The starting design is an antibody Fv set against a Rieske domain-containing protein. Its structures and every binding outcome here are computed predictions, with no measurements behind them.

Target sequence: MGSAYRRVKIFNSQSAMEQVFVEKAIRVLRVGEQKVCLAKTKGEFFAFEALCPHQKQPLSEGSLNAFEEIICPLHFYRFNLKTGQEANRLCQDLKTFPLEIEADGVYVRVY

Starting design: VH: QITLKESGPTLVKPTQTLTLTCTFSGFSISDSKVAASWIRQPPGKALEWLALILYKDGTQNNPSLKSRLTVTKDTSKNQVVLTMTNMDPVDTATYYCARLYGSPYIDYWGQGTLVTVSS VL: DIQMTQSPSSLSTSVGDRVTITCRASQGISYEVAWYQQKPGKAPKLLIYEASELQSGVASRFSGSGSGTDFTFTISSLQPEDVATYFCQQFYGLSTTFGQGTKLEIK

Backbone model:
């Protein structure tokens, strides 16, 4: 890890998070001083930067596909939610943030 | 109910410019997840993609048709317009407009309009 | 451009039979295939997207599979209303392309 990070609690439990997300939901959370998208697909949760790397289109206005990708509506760029890579390498990677589920809550690492 | 309707001339002479309008009902073309596409099908032949217009008017045209194609969007009328220059008899086809929602595959097609190009 | 080679070009079979149609991409396209049904004189209709996902409102006898370069569309038990032309579309590349279609008829 080459950069400092902050660890921020975003939910008091995994079940609290599960209760407010339906499949394919995308929500914007303020995490410290930055906005983070949190998305649910195929029963898993992913956190990533709120603005598309290409032209800063809000990704909360995008879509999730069956293959764990967020699709930006501006040019249909697809970013892998685990790696951040755009499917055709047409722009820089999407910044993704680790989620940590612990006994006392759900945390996100932002940097 | 989601519908798409193509309108415009059905007969065009060689060298003329074709203008087709697609009118959308049941959803708004200003929705950030909505994109529109034009596809044609010559009689008895395969479908050919022509163009795509995205949320903020970004366009992608089939490179084989070069600069012959212009696609524009009128959100106040809930319409998309295709302009195709220098028509030739080989451009005779049924022209479809289509909706993409959140992904690059088509979930709704218009009924199509046959455009015949002849002298 | 990524070419989609579809086979067979036509197929005549009986009600109740299993129908299989294939598309082969000229390069790897992951899962980026959709399948459409076009009945004579009608607009195409989406059946399968993302290689294997069934579109809402589409009968469960339709299915898709494959990844990479080889994709298969299946009708598990052919019904009379399934007489149509079926075609695939790749949406991996910057320009989308379609297979040439398979005309399906009842014997």
């Amino acid at each position: 890890m080459g950069s400092a990070y902050r660890r921020v609690k975003i939910f008091n439990s995994q079940s609290a998070m599960e209760q407010v997300f339906v499949e394919k939901a995308i929500r914007v959370l303020r995490v410290g001083e930055q906005k983070v998208c949190l998305a649910k697909t195929k029963g898993e949760f992913f956190a990533f930067e709120a603005l598309c790397p290409h032209q800063k289109q809000p990704l909360s206005e995008g879509s999730l596909n069956a293959f764990e990708e967020i699709i930006c509506p501006l040019h249909f760029y697809r970013f892998n939610l685990k790696t951040g890579q755009e499917a055709n390498r047409l722009c820089q990677d999407l910044k993704t943030f680790p989620l940590e589920i612990e006994a006392d809550g759900v945390y996100v690492r932002v940097y | 109910q989601i519908t798409l309707k193509e309108s415009g001339p059905t007969l065009v002479k060689p060298t003329q410019t074709l203008t087709l309008t697609c009118t959308f009902s049941g959803f708004s073309i200003s929705d950030s997840k909505v994109a529109a596409s034009w596809i044609r099908q010559p009689p008895g032949k395969a479908l050919e993609w022509l163009a795509l217009i995205l949320y903020k008017d970004g366009t992608q045209n089939n490179p084989s048709l070069k600069s012959r194609l212009t696609v524009t969007k009128d959100t106040s009328k809930n319409q998309v317009v295709l302009t195709m220059t220098n028509m030739d008899p080989v451009d005779t086809a049924t022209y479809y407009c289509a909706r993409l929602y959140g992904s690059p595959y088509i979930d709704y097609w218009g009924q199509g309009t046959l455009v015949t190009v002849s002298s | 451009d990524i070419q989609m080679t579809q086979s067979p070009s036509s197929l005549s079979t009986s009600v109740g039979d299993r129908v299989t149609i294939t598309c082969r991409a000229s390069q790897g396209i992951s899962y980026e295939v959709a399948w459409y049904q076009q009945k004579p004189g009608k607009a195409p209709k989406l059946l399968i997207y993302e290689a294997s996902e069934l579109q809402s409102g589409v009968a469960s006898r339709f299915s898709g599979s494959g990844s990479g370069t080889d994709f298969t569309f299946t009708i598990s038990s052919l019904q009379p209303e399934d007489v149509a032309t079926y075609f695939c579309q790749q949406f991996y590349g910057l320009s989308t392309t379609f297979g040439q279609g398979t005309k399906l008829e009842i014997k």

Numbering is sequential along each chain. Antibody residues are marked HC (heavy chain) or LC (light chain), and unmarked residues are the target's.

HC Ala35, HC Leu52, HC Leu54 and HC Pro104 gather around the target's Phe76, while other HC residues reach Gln57, Glu61 and Leu74. The LC meets Asn65, Ala66, Phe67, Glu69, Arg78 and Asn88. Each mutant is built on and compared with the incumbent, the best design so far.

## LC Y31I

LC Tyr31, in CDR-L1, rests against Phe67 and hydrogen-bonds to Asn65 and Glu69. What does Y31I do to binding?

It impairs predicted binding, so the starting design stays. The mutant cannot be placed reliably on the target, leaving no contacts to explain the loss.

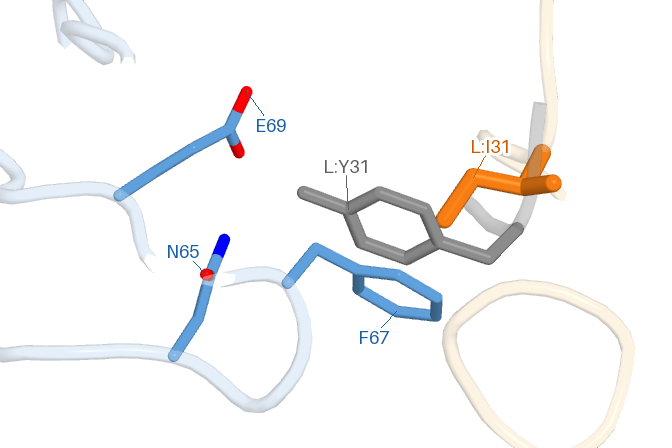
LC Y31I, with the old side chain gray, the new one orange, and target Asn65, Phe67 and Glu69 blue. The close-ups each come from a single predicted structure, whose polar contacts are dashed; the description keeps to bonds found in a majority of the models.

## LC Y92K

LC Tyr92, in CDR-L3, hydrogen-bonds through its backbone to Asn88. Is binding enhanced by Y92K?

Yes, it is predicted to be, and this mutant becomes the incumbent. Lysine keeps the backbone bond and also bonds to Asn88 through its side chain, while LC Tyr31 gains contacts with Glu69 and Arg78. A flexible hydrogen-bond donor probably suits this polar loop.

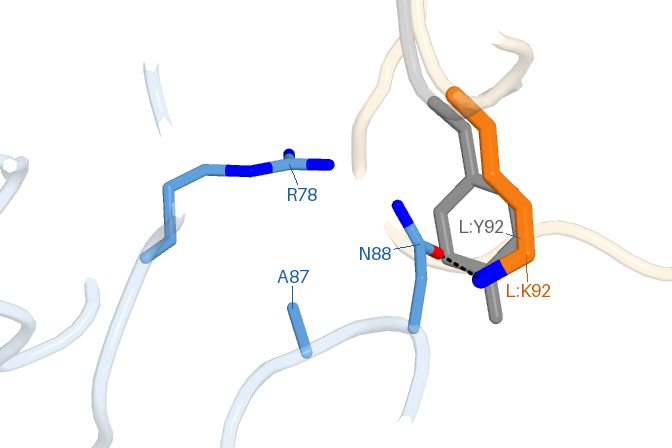
LC Y92K with target Arg78, Ala87 and Asn88.

## LC G93T

Next in CDR-L3, LC Gly93 makes no lasting contact with the target. Is G93T a gain or a loss?

A predicted gain, and it is carried forward. Threonine makes no lasting contact either, so the interface offers no explanation. It may stiffen the loop.

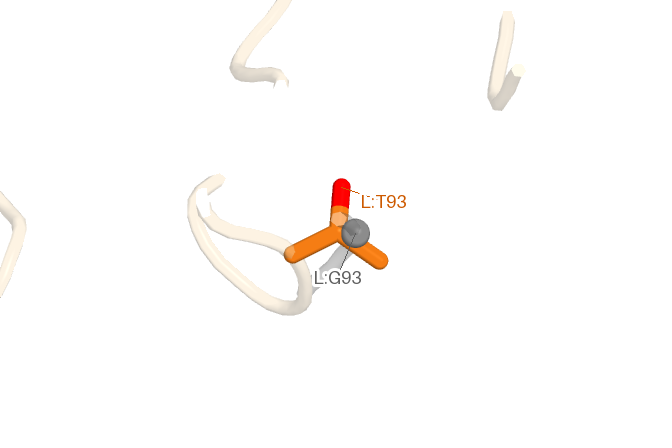
LC G93T, with no target residue near enough to draw.

## HC G102W

HC Gly102, in CDR-H3, grazes Ser63, Ile71 and Phe76. Up, down or flat: where does G102W send binding?

Far down in the prediction, so glycine stays. No dependable bound structure emerges. Plausibly the loop lies too close to the target to admit an indole ring.

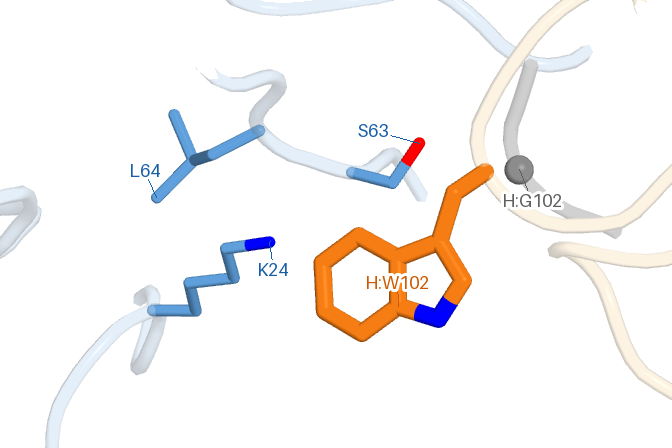
HC G102W with target Lys24, Ser63 and Leu64.

## LC Y31F

LC Tyr31 now hydrogen-bonds to Asn65, Glu69 and Arg78 and lies against Phe67 and Glu69. Is Y31F good or bad for binding?

Neither: computed binding is about the same, and the incumbent stands. Phenylalanine keeps only the Phe67 contact, and LC Glu32 ends up near the like-charged Glu69. The ring appears to matter more than the hydroxyl's hydrogen bonds.

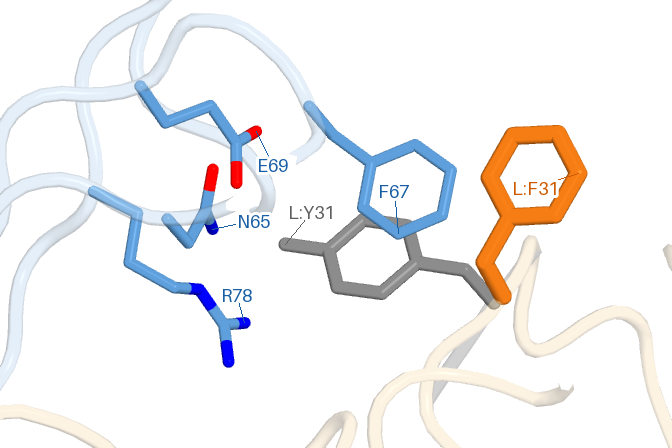
LC Y31F with target Asn65, Phe67, Glu69 and Arg78.

## LC E32V

LC Glu32, in CDR-L1, forms a salt bridge with Arg78. What effect does E32V have?

It impairs modelled binding and is dropped. Valine scarcely reaches Arg78, and LC Lys92 loses a backbone bond to that arginine. New contacts elsewhere with Ser63 and Asn65 do not compensate. Valine is probably too short to replace the bridge with useful packing.

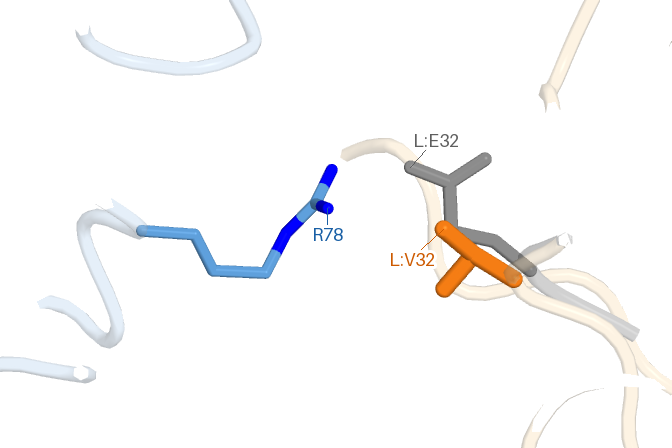
LC E32V with target Arg78.

## LC Y31N

LC Tyr31 still combines ring packing with hydrogen bonds to Asn65, Glu69 and Arg78. Does Y31N enhance binding?

No, predicted binding is diminished, and tyrosine stays. Asparagine touches Phe67 but makes none of those bonds. Taken with isoleucine and phenylalanine, this suggests that Phe67 is best met by another aromatic ring.

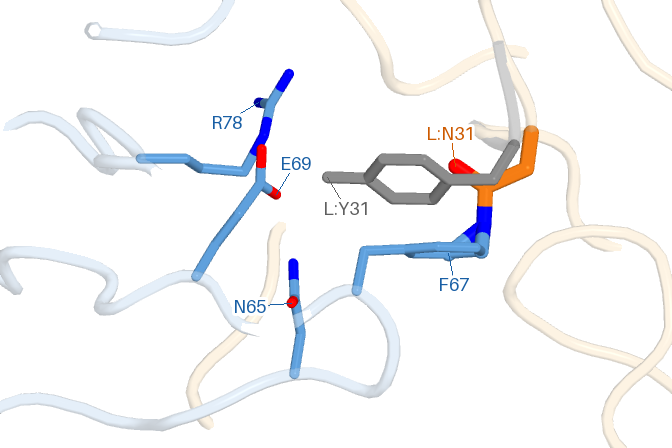
LC Y31N with target Asn65, Phe67, Glu69 and Arg78.

## LC L94W

LC Leu94, in CDR-L3, sits against Phe76. Would you call L94W a gain or a loss?

A predicted loss, so leucine stays. Tryptophan touches His75 as well as Phe76, so the contacts alone do not account for the result. Its bulk may fit awkwardly.

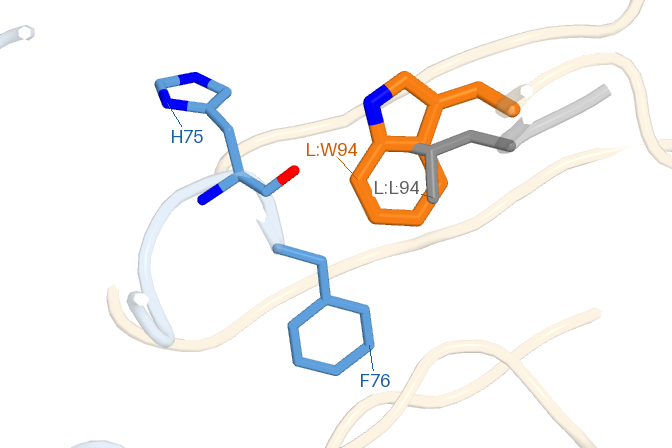
LC L94W with target His75 and Phe76.

## HC S32P

HC Ser32, in CDR-H1, leans on the helix residue Glu61 and hydrogen-bonds to its backbone. Is binding up, down or flat with S32P?

Flat, as computed, and the incumbent holds. Proline keeps the packing without the bond, while HC Tyr55 trades its own bond to Glu61 for contact with Gln57. Hydrogen bonding to Glu61 seems dispensable.

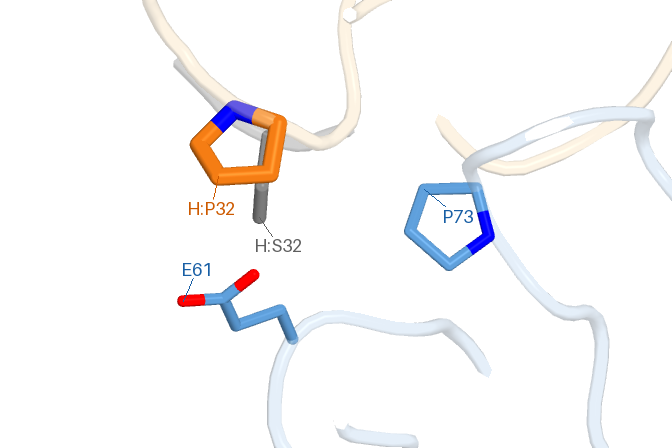
HC S32P with target Glu61 and Pro73.

## HC A35Y

HC Ala35, in CDR-H1, puts its methyl group against Phe76. Good or bad for binding: A35Y?

Very bad, by prediction, and alanine stays. Tyrosine touches Phe76 and Pro73 and bonds to the latter's backbone, but HC Leu54 leaves Phe76 and LC Lys92 loses its backbone bonds to Arg78 and Asn88. The large ring probably wedges the partners apart.

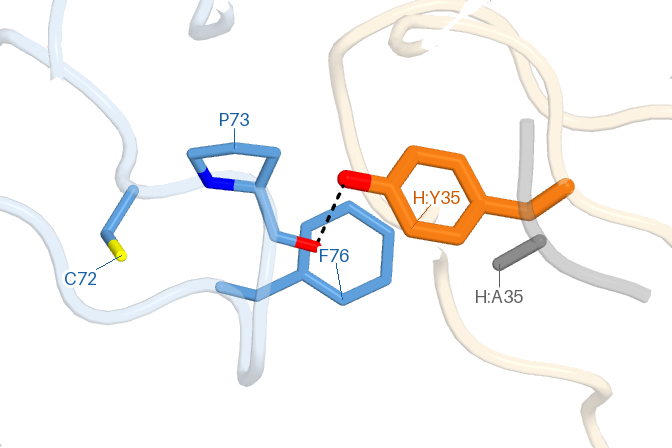
HC A35Y with target Cys72, Pro73 and Phe76.

## HC Y55V

HC Tyr55, in CDR-H2, hydrogen-bonds to Glu61 and rests on Pro73. What does Y55V do?

It impairs predicted binding and is set aside. Valine touches Pro73 and Leu74 but cannot bond to Glu61. Since HC S32P shed that bond harmlessly, losing the broad ring may be the greater cost.

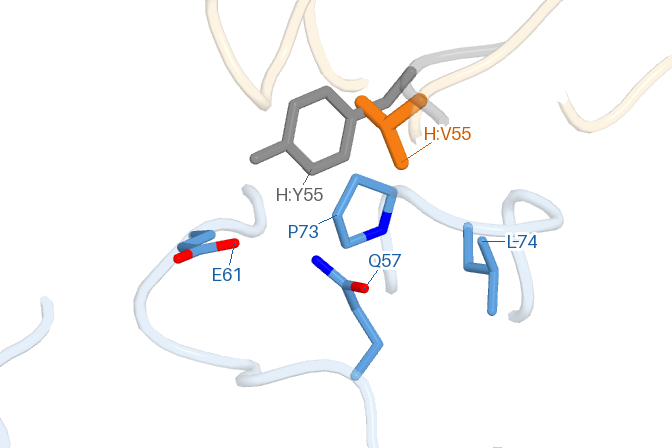
HC Y55V with target Gln57, Glu61, Pro73 and Leu74.

## LC E32Y

LC Glu32 still pairs its charge with Arg78. Is binding enhanced by E32Y?

Yes, modelled binding is enhanced, making this the incumbent. Tyrosine hydrogen-bonds to Glu69 and lies against Glu69, Arg78 and Ala87. LC Phe91 gains a backbone bond to Arg78, although bonds elsewhere to Gln57, Glu61 and Asn65 lapse. Wider packing, with no acid beside Glu69, likely outweighs the salt bridge.

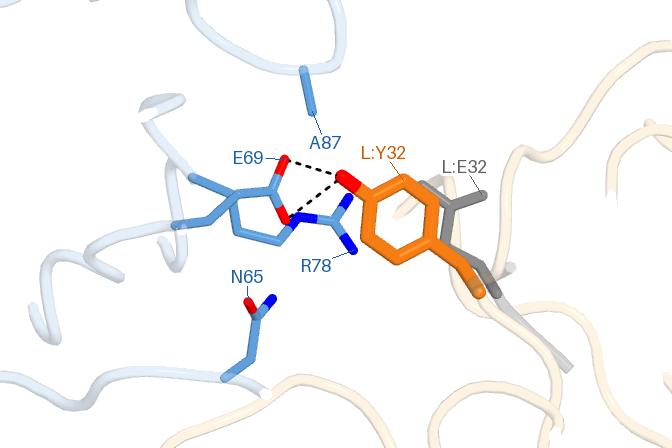
LC E32Y with target Asn65, Glu69, Arg78 and Ala87.

## HC Y55D

HC Tyr55 now only brushes Gln57, Glu61, Pro73 and Leu74. Is Y55D a gain or a loss, in your view?

A computed loss, so tyrosine remains. Aspartate just skims Leu74, and HC Lys56 loses its contact there. As with valine, a smaller side chain may cover this patch poorly, and Glu61 may also repel the acid.

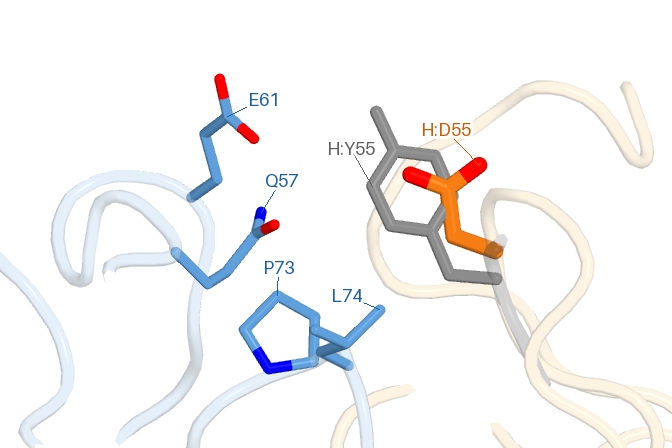
HC Y55D with target Gln57, Glu61, Pro73 and Leu74.

## LC F91K

LC Phe91, in CDR-L3, bonds to Arg78 through its backbone. Up, down or flat with F91K?

Predicted binding goes sharply down, and the incumbent stays. The bond survives, but other contacts shift: LC Leu94 leaves Phe76, HC Ser32 loses its Glu61 bond, and LC Glu50 switches its bond from Ala66 to Asn65 and nears Glu69. The ring probably supports the surrounding loops in a way charged lysine cannot.

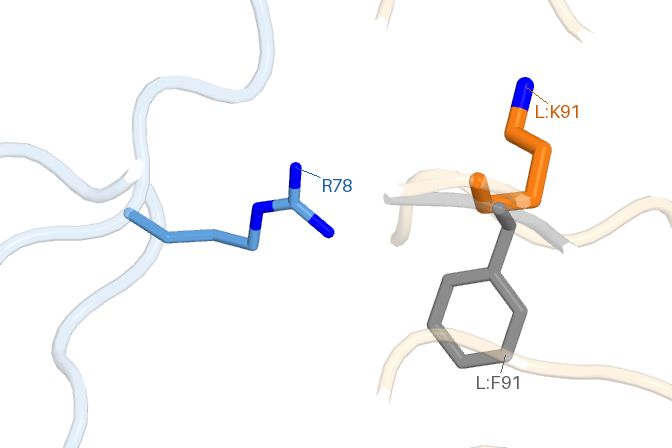
LC F91K with target Arg78.

## LC E50W

LC Glu50, in CDR-L2, touches Asn65 and Phe67 and hydrogen-bonds to the Ala66 backbone. Is E50W good or bad?

Very bad for expected binding, so glutamate stays. Tryptophan keeps the packing and reaches Ile71, but the backbone bond goes, as does the contact of LC Glu53 with Ala66. This loop seems to prefer a slimmer, polar partner.

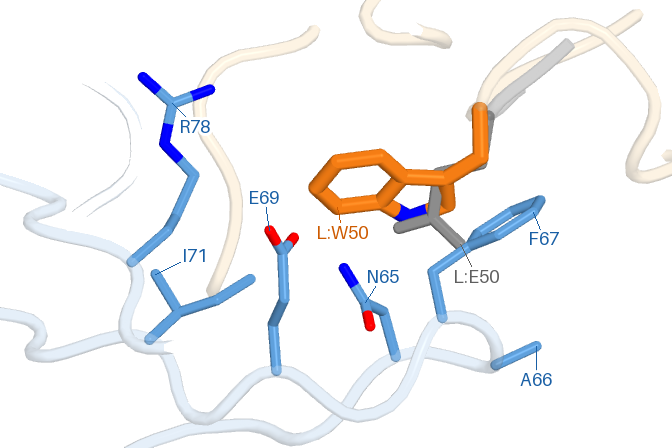
LC E50W with target Asn65, Ala66, Phe67 and Ile71.

## LC E53V

LC Glu53, also in CDR-L2, rests against Ala66. What does E53V do to binding?

It leaves predicted binding essentially unchanged and is not kept. Valine hardly meets Ala66, suggesting that this contact contributes little.

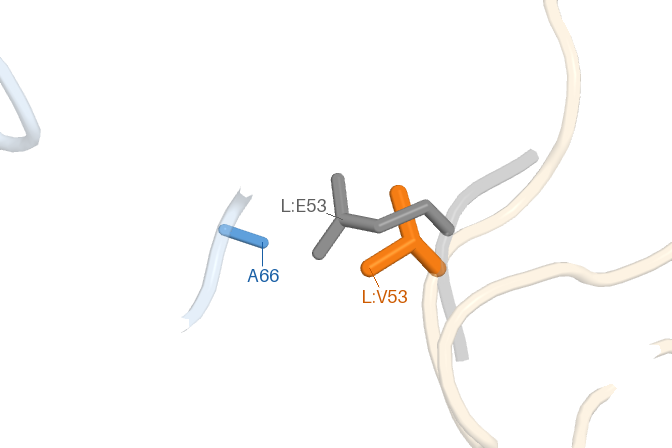
LC E53V with target Ala66.

## The best design and what the target wants

The best design carries LC E32Y/Y92K/G93T. It is predicted to bind far better than the start, with a confidently modelled interface.

Its sequence: VH: QITLKESGPTLVKPTQTLTLTCTFSGFSISDSKVAASWIRQPPGKALEWLALILYKDGTQNNPSLKSRLTVTKDTSKNQVVLTMTNMDPVDTATYYCARLYGSPYIDYWGQGTLVTVSS VL: DIQMTQSPSSLSTSVGDRVTITCRASQGISYYVAWYQQKPGKAPKLLIYEASELQSGVASRFSGSGSGTDFTFTISSLQPEDVATYFCQQFKTLSTTFGQGTKLEIK

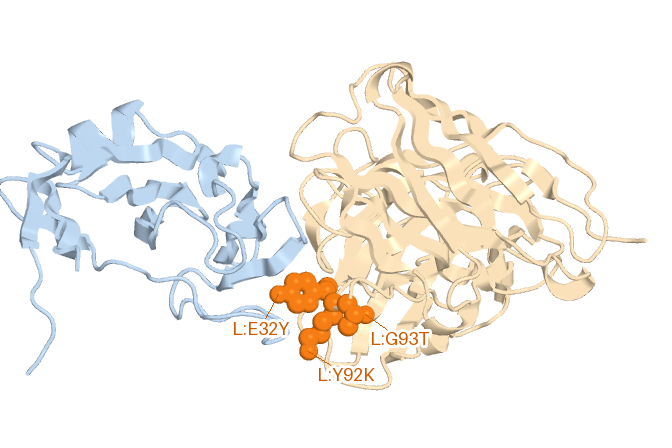
The final complex, with the target pale blue, the antibody pale orange and the substituted side chains as orange spheres.

Around Phe76, the predictions favor a snug hydrophobic pocket made of small HC Ala35 with HC Leu54, HC Leu100, HC Pro104 and LC Leu94. Along the LC, they favor an aromatic ring at 31 against Phe67, tyrosine at 32 across Glu69 and Arg78, glutamate at 50 for the Ala66 backbone, and lysine at 92 beside Asn88. LC Phe91, LC Thr93 and HC Tyr55 are preferred despite little side-chain contact, whereas HC 32 and LC 53 tolerate the substitutions tried.

The predictions argue against bulky rings at HC 35, HC 102, LC 50 and LC 94, even where these add contacts. They also disfavor valine at LC 32 and giving up the aromatic ring at LC 31, LC 91 or HC 55.